Swaps in a minibinder against a ferritin/DPS domain-containing protein

The target was a ferritin/DPS domain-containing protein.

Target sequence: MNAAEKYQAELVQSEKDHHTPTAGAMSGHILANLFIQRNKLRQANYYLKGTAKGVSSQIADTIKKEDELFDRLNRLLLDEGEVIPTTTAEFTRYTMLEESGQLKYETTENILFTAVQDFNTQNLFVTRGIKLAEKEEKFALVVFLQALYGWLKAQSRLFQSFIGHDALEGLLEEDEED

Starting binder sequence: DEEDEEDEAREYLELFMRAARLNMRRVAASGSGDSEADARLARIFARAERWYHLVYPGASTEEFLDFLYDFLFRRRR

All structures, and every rise or fall in binding, were computed predictions that no measurement confirmed.

Trial 1 made the swaps E11D and L15T in the binder's first helix. Glu11 had formed a salt bridge with target Arg128, and Leu15 had rested against target Met26, Leu124, Phe125 and Arg128. Computed binding held level, and the starting design remained the parent, the best design so far. Asp11 kept the bridge and Thr15 still reached Leu124 and Phe125, which perhaps sufficed.

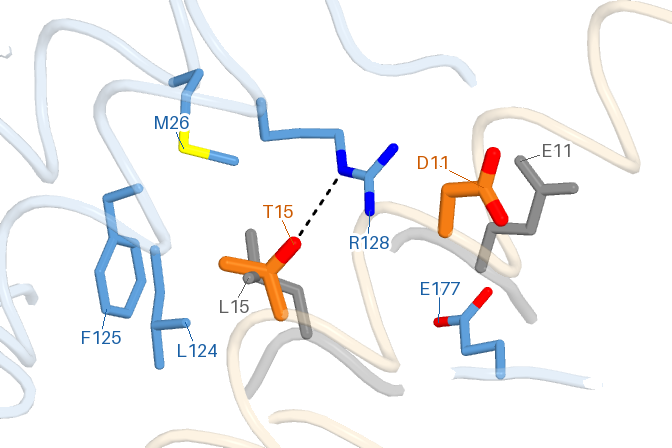
L15T and E11D near target Met26, Leu124, Phe125 and Arg128, with old side chains gray, new ones orange and target residues blue. Here and below, any dashes link polar atoms that lie close in one sampled model; a bond that most other predictions lack is treated as absent in the text.

Trial 2 combined A9T and R50W. Ala9 had touched target His19, while Arg50, in the second helix, had hydrogen-bonded to the backbone of target Arg93. The variant scored alongside the parent and was set aside. Thr9 gained a hydrogen bond to the His19 backbone and Trp50 kept only packing against Arg93, so gain and loss may have cancelled.

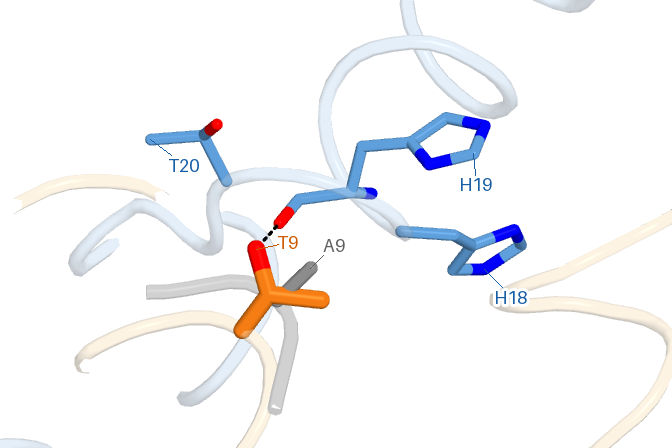
A9T beside target His18, His19 and Thr20.

Trial 3 introduced R43K and R76K. Arg43 had engaged target Glu98 through a salt bridge and the backbone of target Glu99 through a hydrogen bond; Arg76, in the tail, only grazed target Glu177. Computed binding went down. Lys76 grazed the same residue, but Lys43 found no steady partner, suggesting that charge alone could not replace arginine's reach and hydrogen bonding there.

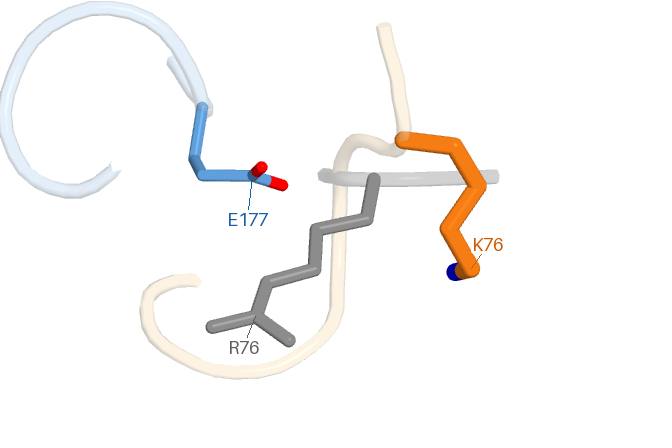
R76K beside target Glu177.

Trial 4 brought together A9R, D34T and L54R. Ala9 and Leu54 had lain against target His19 and His18, respectively, and the loop residue Asp34 had hydrogen-bonded to target Gln102. This design was expected to be a stronger binder and became the parent. Arg9 hydrogen-bonded to target His19 and Thr20, while Arg54 bonded to target Ser14 and His18 and paired with Glu15. Thr34 made no lasting contact. The new polar contacts plausibly outweighed that loss, although no swap was tested alone.

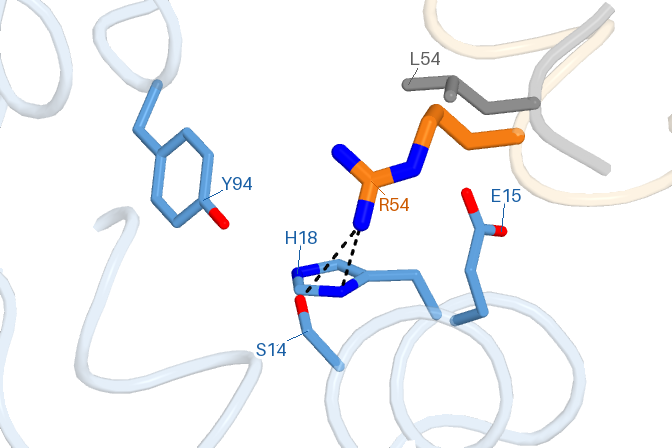
L54R among target Ser14, Glu15, His18 and Tyr94.

Trial 5 paired R26Y with R40N. Arg26 had touched target Thr114 and Gln117 and formed a salt bridge with Asp118; Arg40 had bridged to target Glu98 and lain against Ser100. The variant scored far below the parent. Tyr26 contacted target Phe113, Gln117 and Leu172, and Asn40 merely brushed Ser100. Aromatic packing apparently could not repay the loss of charge pairing.

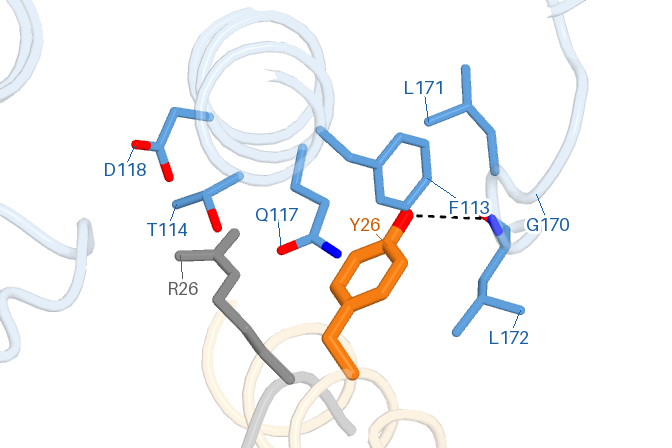
R26Y near target Phe113, Gln117, Asp118 and Leu172.

Trial 6 applied R54D and V55G at the end of the second helix. Arg54 had engaged target Ser14, Glu15 and His18, and the Val55 backbone had hydrogen-bonded to target His19. Computed binding fell sharply. Asp54 paired with target Arg93 but gave up the bonds to Ser14, Glu15 and His18, and Gly55 scarcely reached His19. An acid near Glu15 and a helix loosened by glycine could both have contributed.

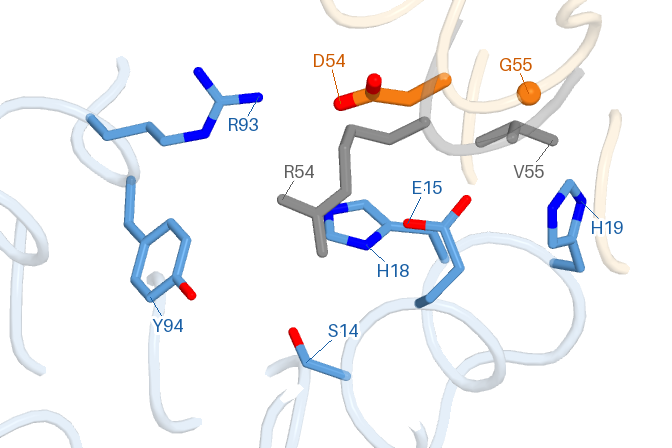
R54D and V55G near target Ser14, Glu15, His18, His19 and Arg93.

Trial 7 tested E8L and Y12Q. Glu8 had paired with target Lys135, while Tyr12 had nestled among target His18, Pro21, Met26 and His29, hydrogen-bonding to the last. Predicted binding was essentially unchanged, and the parent stayed. Both new residues touched target Pro21, and the Leu8 backbone bonded to target Arg128. The contacts did not explain why losing the tyrosine cost so little.

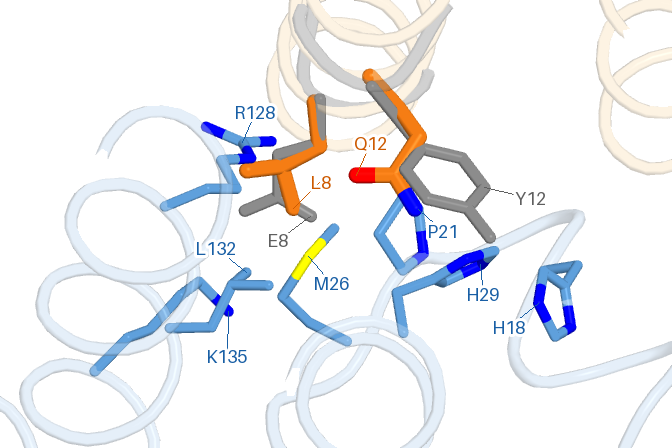
Y12Q and E8L near target His18, Pro21, Met26, His29, Arg128 and Lys135.

Trial 8 comprised Y12D, E36D and R40Q. Tyr12 had occupied the same histidine-lined patch, Glu36 had contacted target Ser100 and Gln102, and Arg40 had paired with target Glu98. A weaker binder was predicted. Asp36 preserved its contacts, and Asp12 retained Pro21 and bridged to target Arg128, but Gln40 hardly reached Glu98 or Ser100. The lost Glu98 bridge was a possible cause, as was the new charge at position 12.

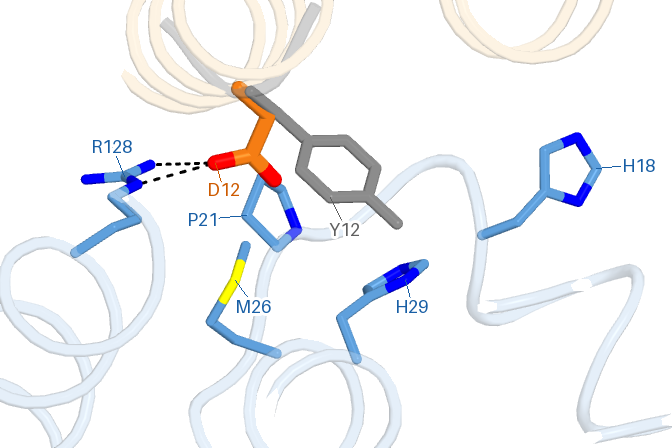
Y12D near target His18, Pro21, Met26, His29 and Arg128.

Trial 9 made F16I and S30L in the first helix. Phe16 had pressed against target His29, Met96 and Phe125, and Ser30 had hydrogen-bonded to target Glu106. Computed binding went up, and this design became the parent. Ile16 touched only Met96, while Leu30 lay against target Glu106 and Asn110. Binder Ala19, Leu22 and Arg26 also met target Phe125, Gln117 and Phe113, respectively, so the helix may have settled more snugly, though the swaps' shares were unresolved.

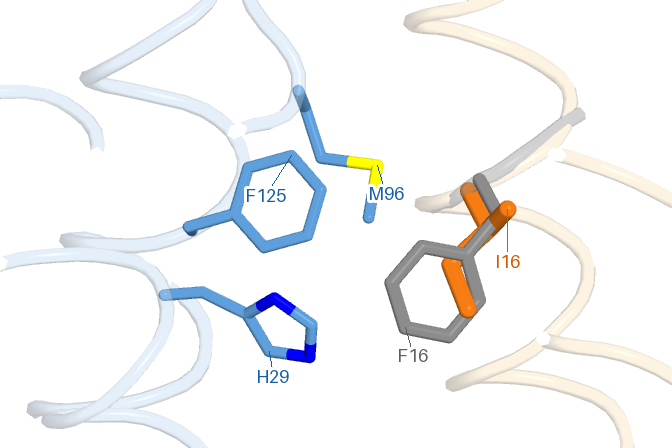
F16I beside target His29, Met96 and Phe125.

Trial 10 joined R26Q to W51Y. Arg26 had contacted target Phe113, Thr114 and Gln117. Trp51 had sat among target His18, His29, Tyr94 and Met96 and hydrogen-bonded to the Arg93 backbone. The variant scored below the parent. Gln26 bonded to target Gln117 and Asp118 but left Phe113, and Tyr51 retained only His29 and Met96. The smaller ring probably filled the site less well, although Gln26 may have shared the cost.

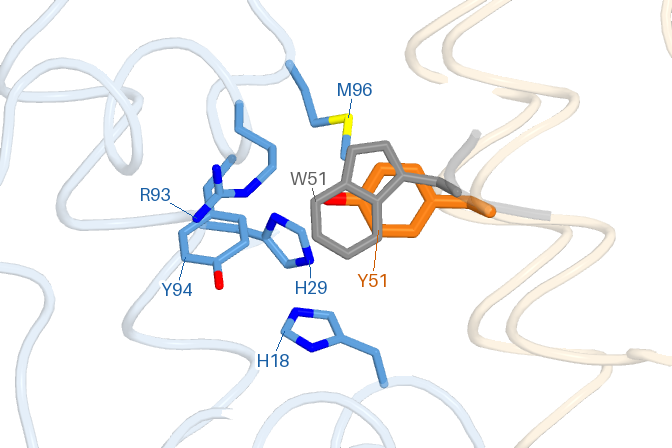
W51Y among target His18, His29, Arg93, Tyr94 and Met96.

Trial 11 examined E5F and N23Q. Glu5 had touched target Thr20, and Asn23 had bonded to the backbone of target Met96 and rested on Glu98. With computed binding about level, neither swap was kept. Phe5 stayed on Thr20, while the longer Gln23 bonded instead to target Asp118, Thr121 and the Glu98 backbone, perhaps an even exchange of polar partners.

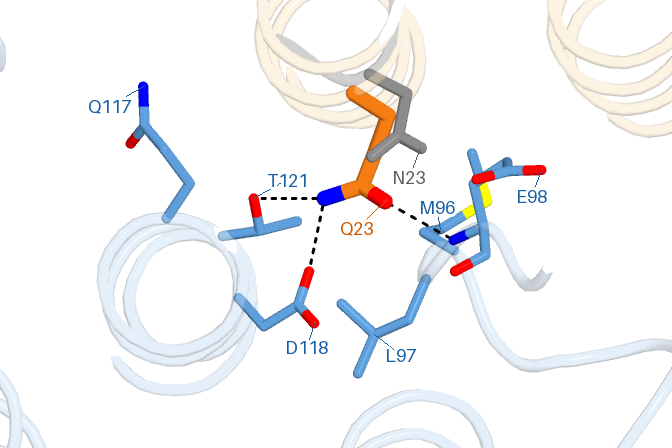
N23Q near target Met96, Leu97, Glu98, Asp118 and Thr121.

Trial 12 combined R40Q and V55L. Arg40 had contacted target Glu98 and Ser100, and the Val55 backbone had bonded to target His19. Predicted binding declined. Gln40 kept only Ser100, Leu55 shifted to target His18, and binder Arg9 lost hydrogen bonds to His19 and Thr20. Removing Arg40 had again accompanied a decline, consistent with a useful salt bridge, though never in isolation.

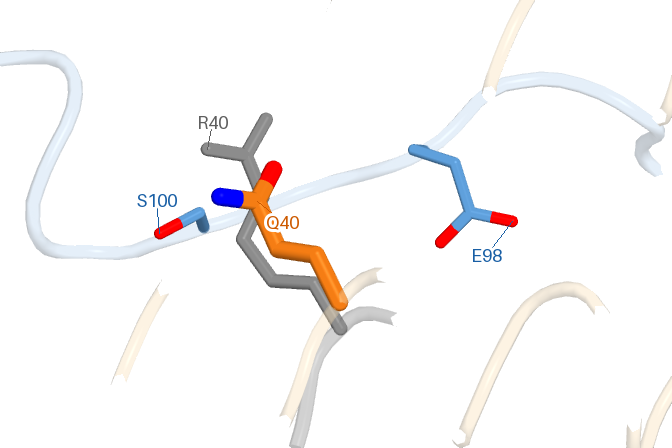
R40Q beside target Glu98 and Ser100.

Trial 13 introduced R47L and R76D. Arg47 had hydrogen-bonded to the backbone of target Thr95 and Leu97 and lain against Met96; Arg76 had touched target Asp175. The design was expected to be a much weaker binder. It could not be placed reliably on the target, so its contacts were unknown. Leucine's side chain cannot donate hydrogen bonds to that loop, and the target's acidic tail may have repelled Asp76.

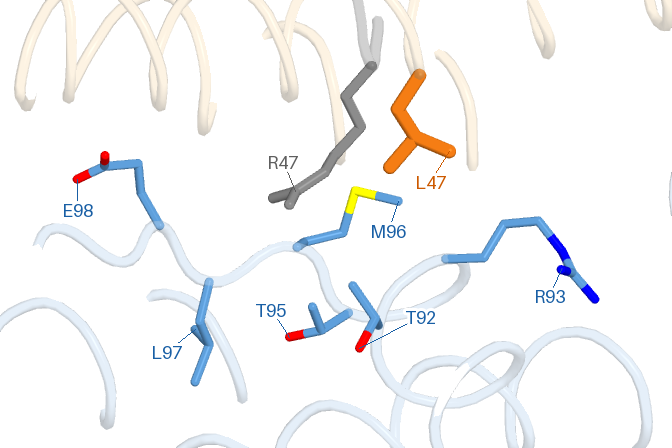
R47L near target Thr95, Met96 and Leu97, with the variant laid onto the parent's pose.

Trial 14 paired L15A with R54M. Leu15 had contacted target Met26, Leu124, Phe125 and Arg128, and Arg54 had bonded to target Ser14, Glu15 and His18. The variant scored about the same as the parent, which was retained. Ala15 still touched Leu124 and Phe125, and Met54 lay along Glu15 and His18. A long neutral side chain thus seemed able to stand in for Arg54.

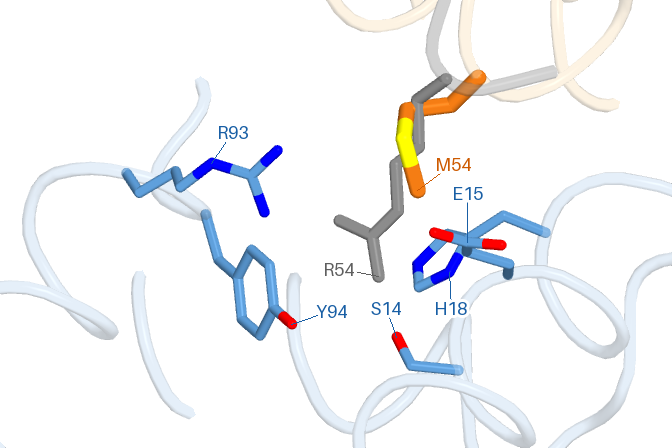
R54M near target Ser14, Glu15 and His18.

Trial 15 tested E11Q and L30T. Glu11 had paired with target Arg128, and Leu30 had covered target Glu106 and Asn110. Computed binding barely moved, leaving the parent in place. Gln11 hydrogen-bonded to Arg128 and Thr30 kept Glu106, suggesting that neither the charge nor leucine's full bulk was essential.

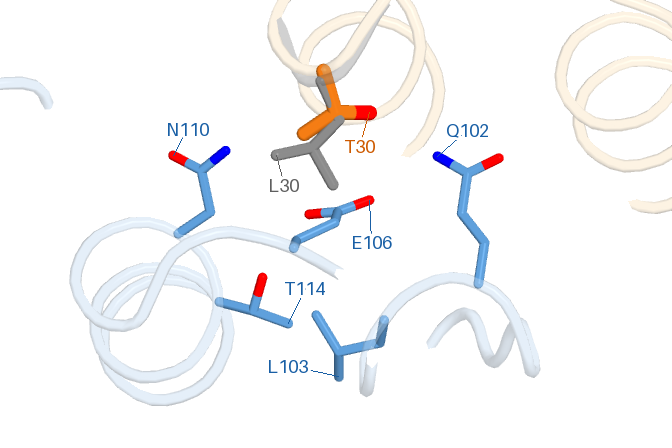
L30T near target Glu106 and Asn110.

Trial 16 made I16V, R47P and R54E. Ile16 had touched target Met96, Arg47 had gripped the surrounding loop backbone, and Arg54 had paired with target Glu15. Computed binding dropped steeply. Val16 and Pro47 both touched Met96, but the loop hydrogen bonds vanished, and Glu54 sat close to the like-charged Glu15. These changes, with proline's tendency to break helices, probably acted together.

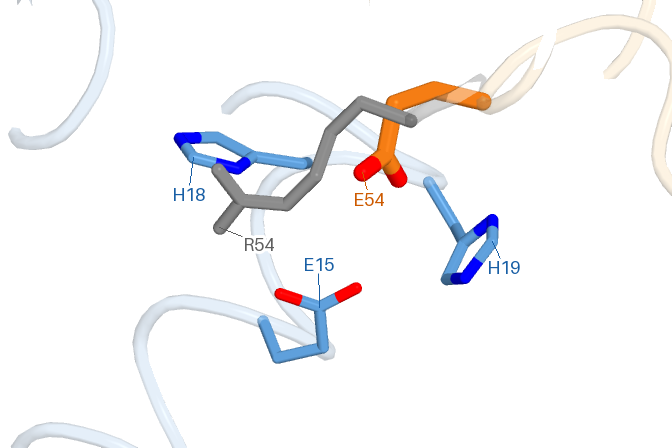
R54E near target Glu15, His18 and His19, with the parent laid onto the new pose.

The best design came from trial 9 and carried A9R, F16I, S30L, D34T and L54R. It scored far above the start, with a confidently predicted interface.

Final binder sequence: DEEDEEDERREYLELIMRAARLNMRRVAALGSGTSEADARLARIFARAERWYHRVYPGASTEEFLDFLYDFLFRRRR

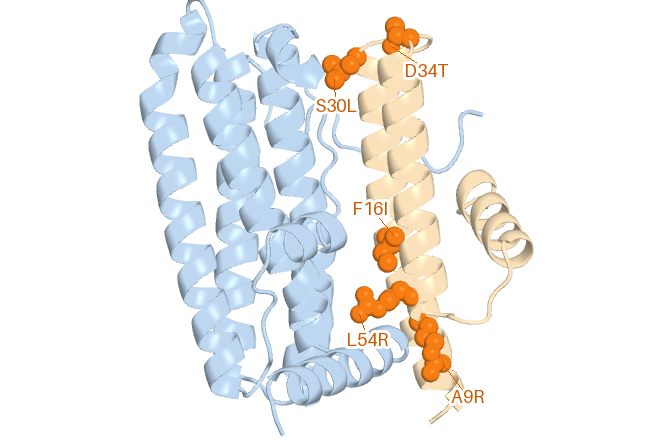
The final complex, with the target pale blue, the binder pale orange and side chains differing from the start as orange spheres.

Although the swaps always came in groups, the predictions favored arginine at binder positions 40, 43 and 47, facing the target loop from Thr95 to Ser100 with its exposed backbone and acidic Glu98. They also favored Arg26 beside target Gln117, Trp51 among target His18, His29, Tyr94 and Met96, and Val55 beside target His19. The improved designs placed Arg9 against target His19 and Thr20, a compact hydrophobic residue at 16 against target Met96, and leucine or threonine at 30 against target Glu106. Position 54 suited a long positive or neutral side chain, whereas 5, 8, 11, 15, 23 and 50 tolerated change. The predictions argued against acids at 54, and less clearly at 12 and 76, against leucine or proline at 47, and against shortening the arginines that faced Glu98.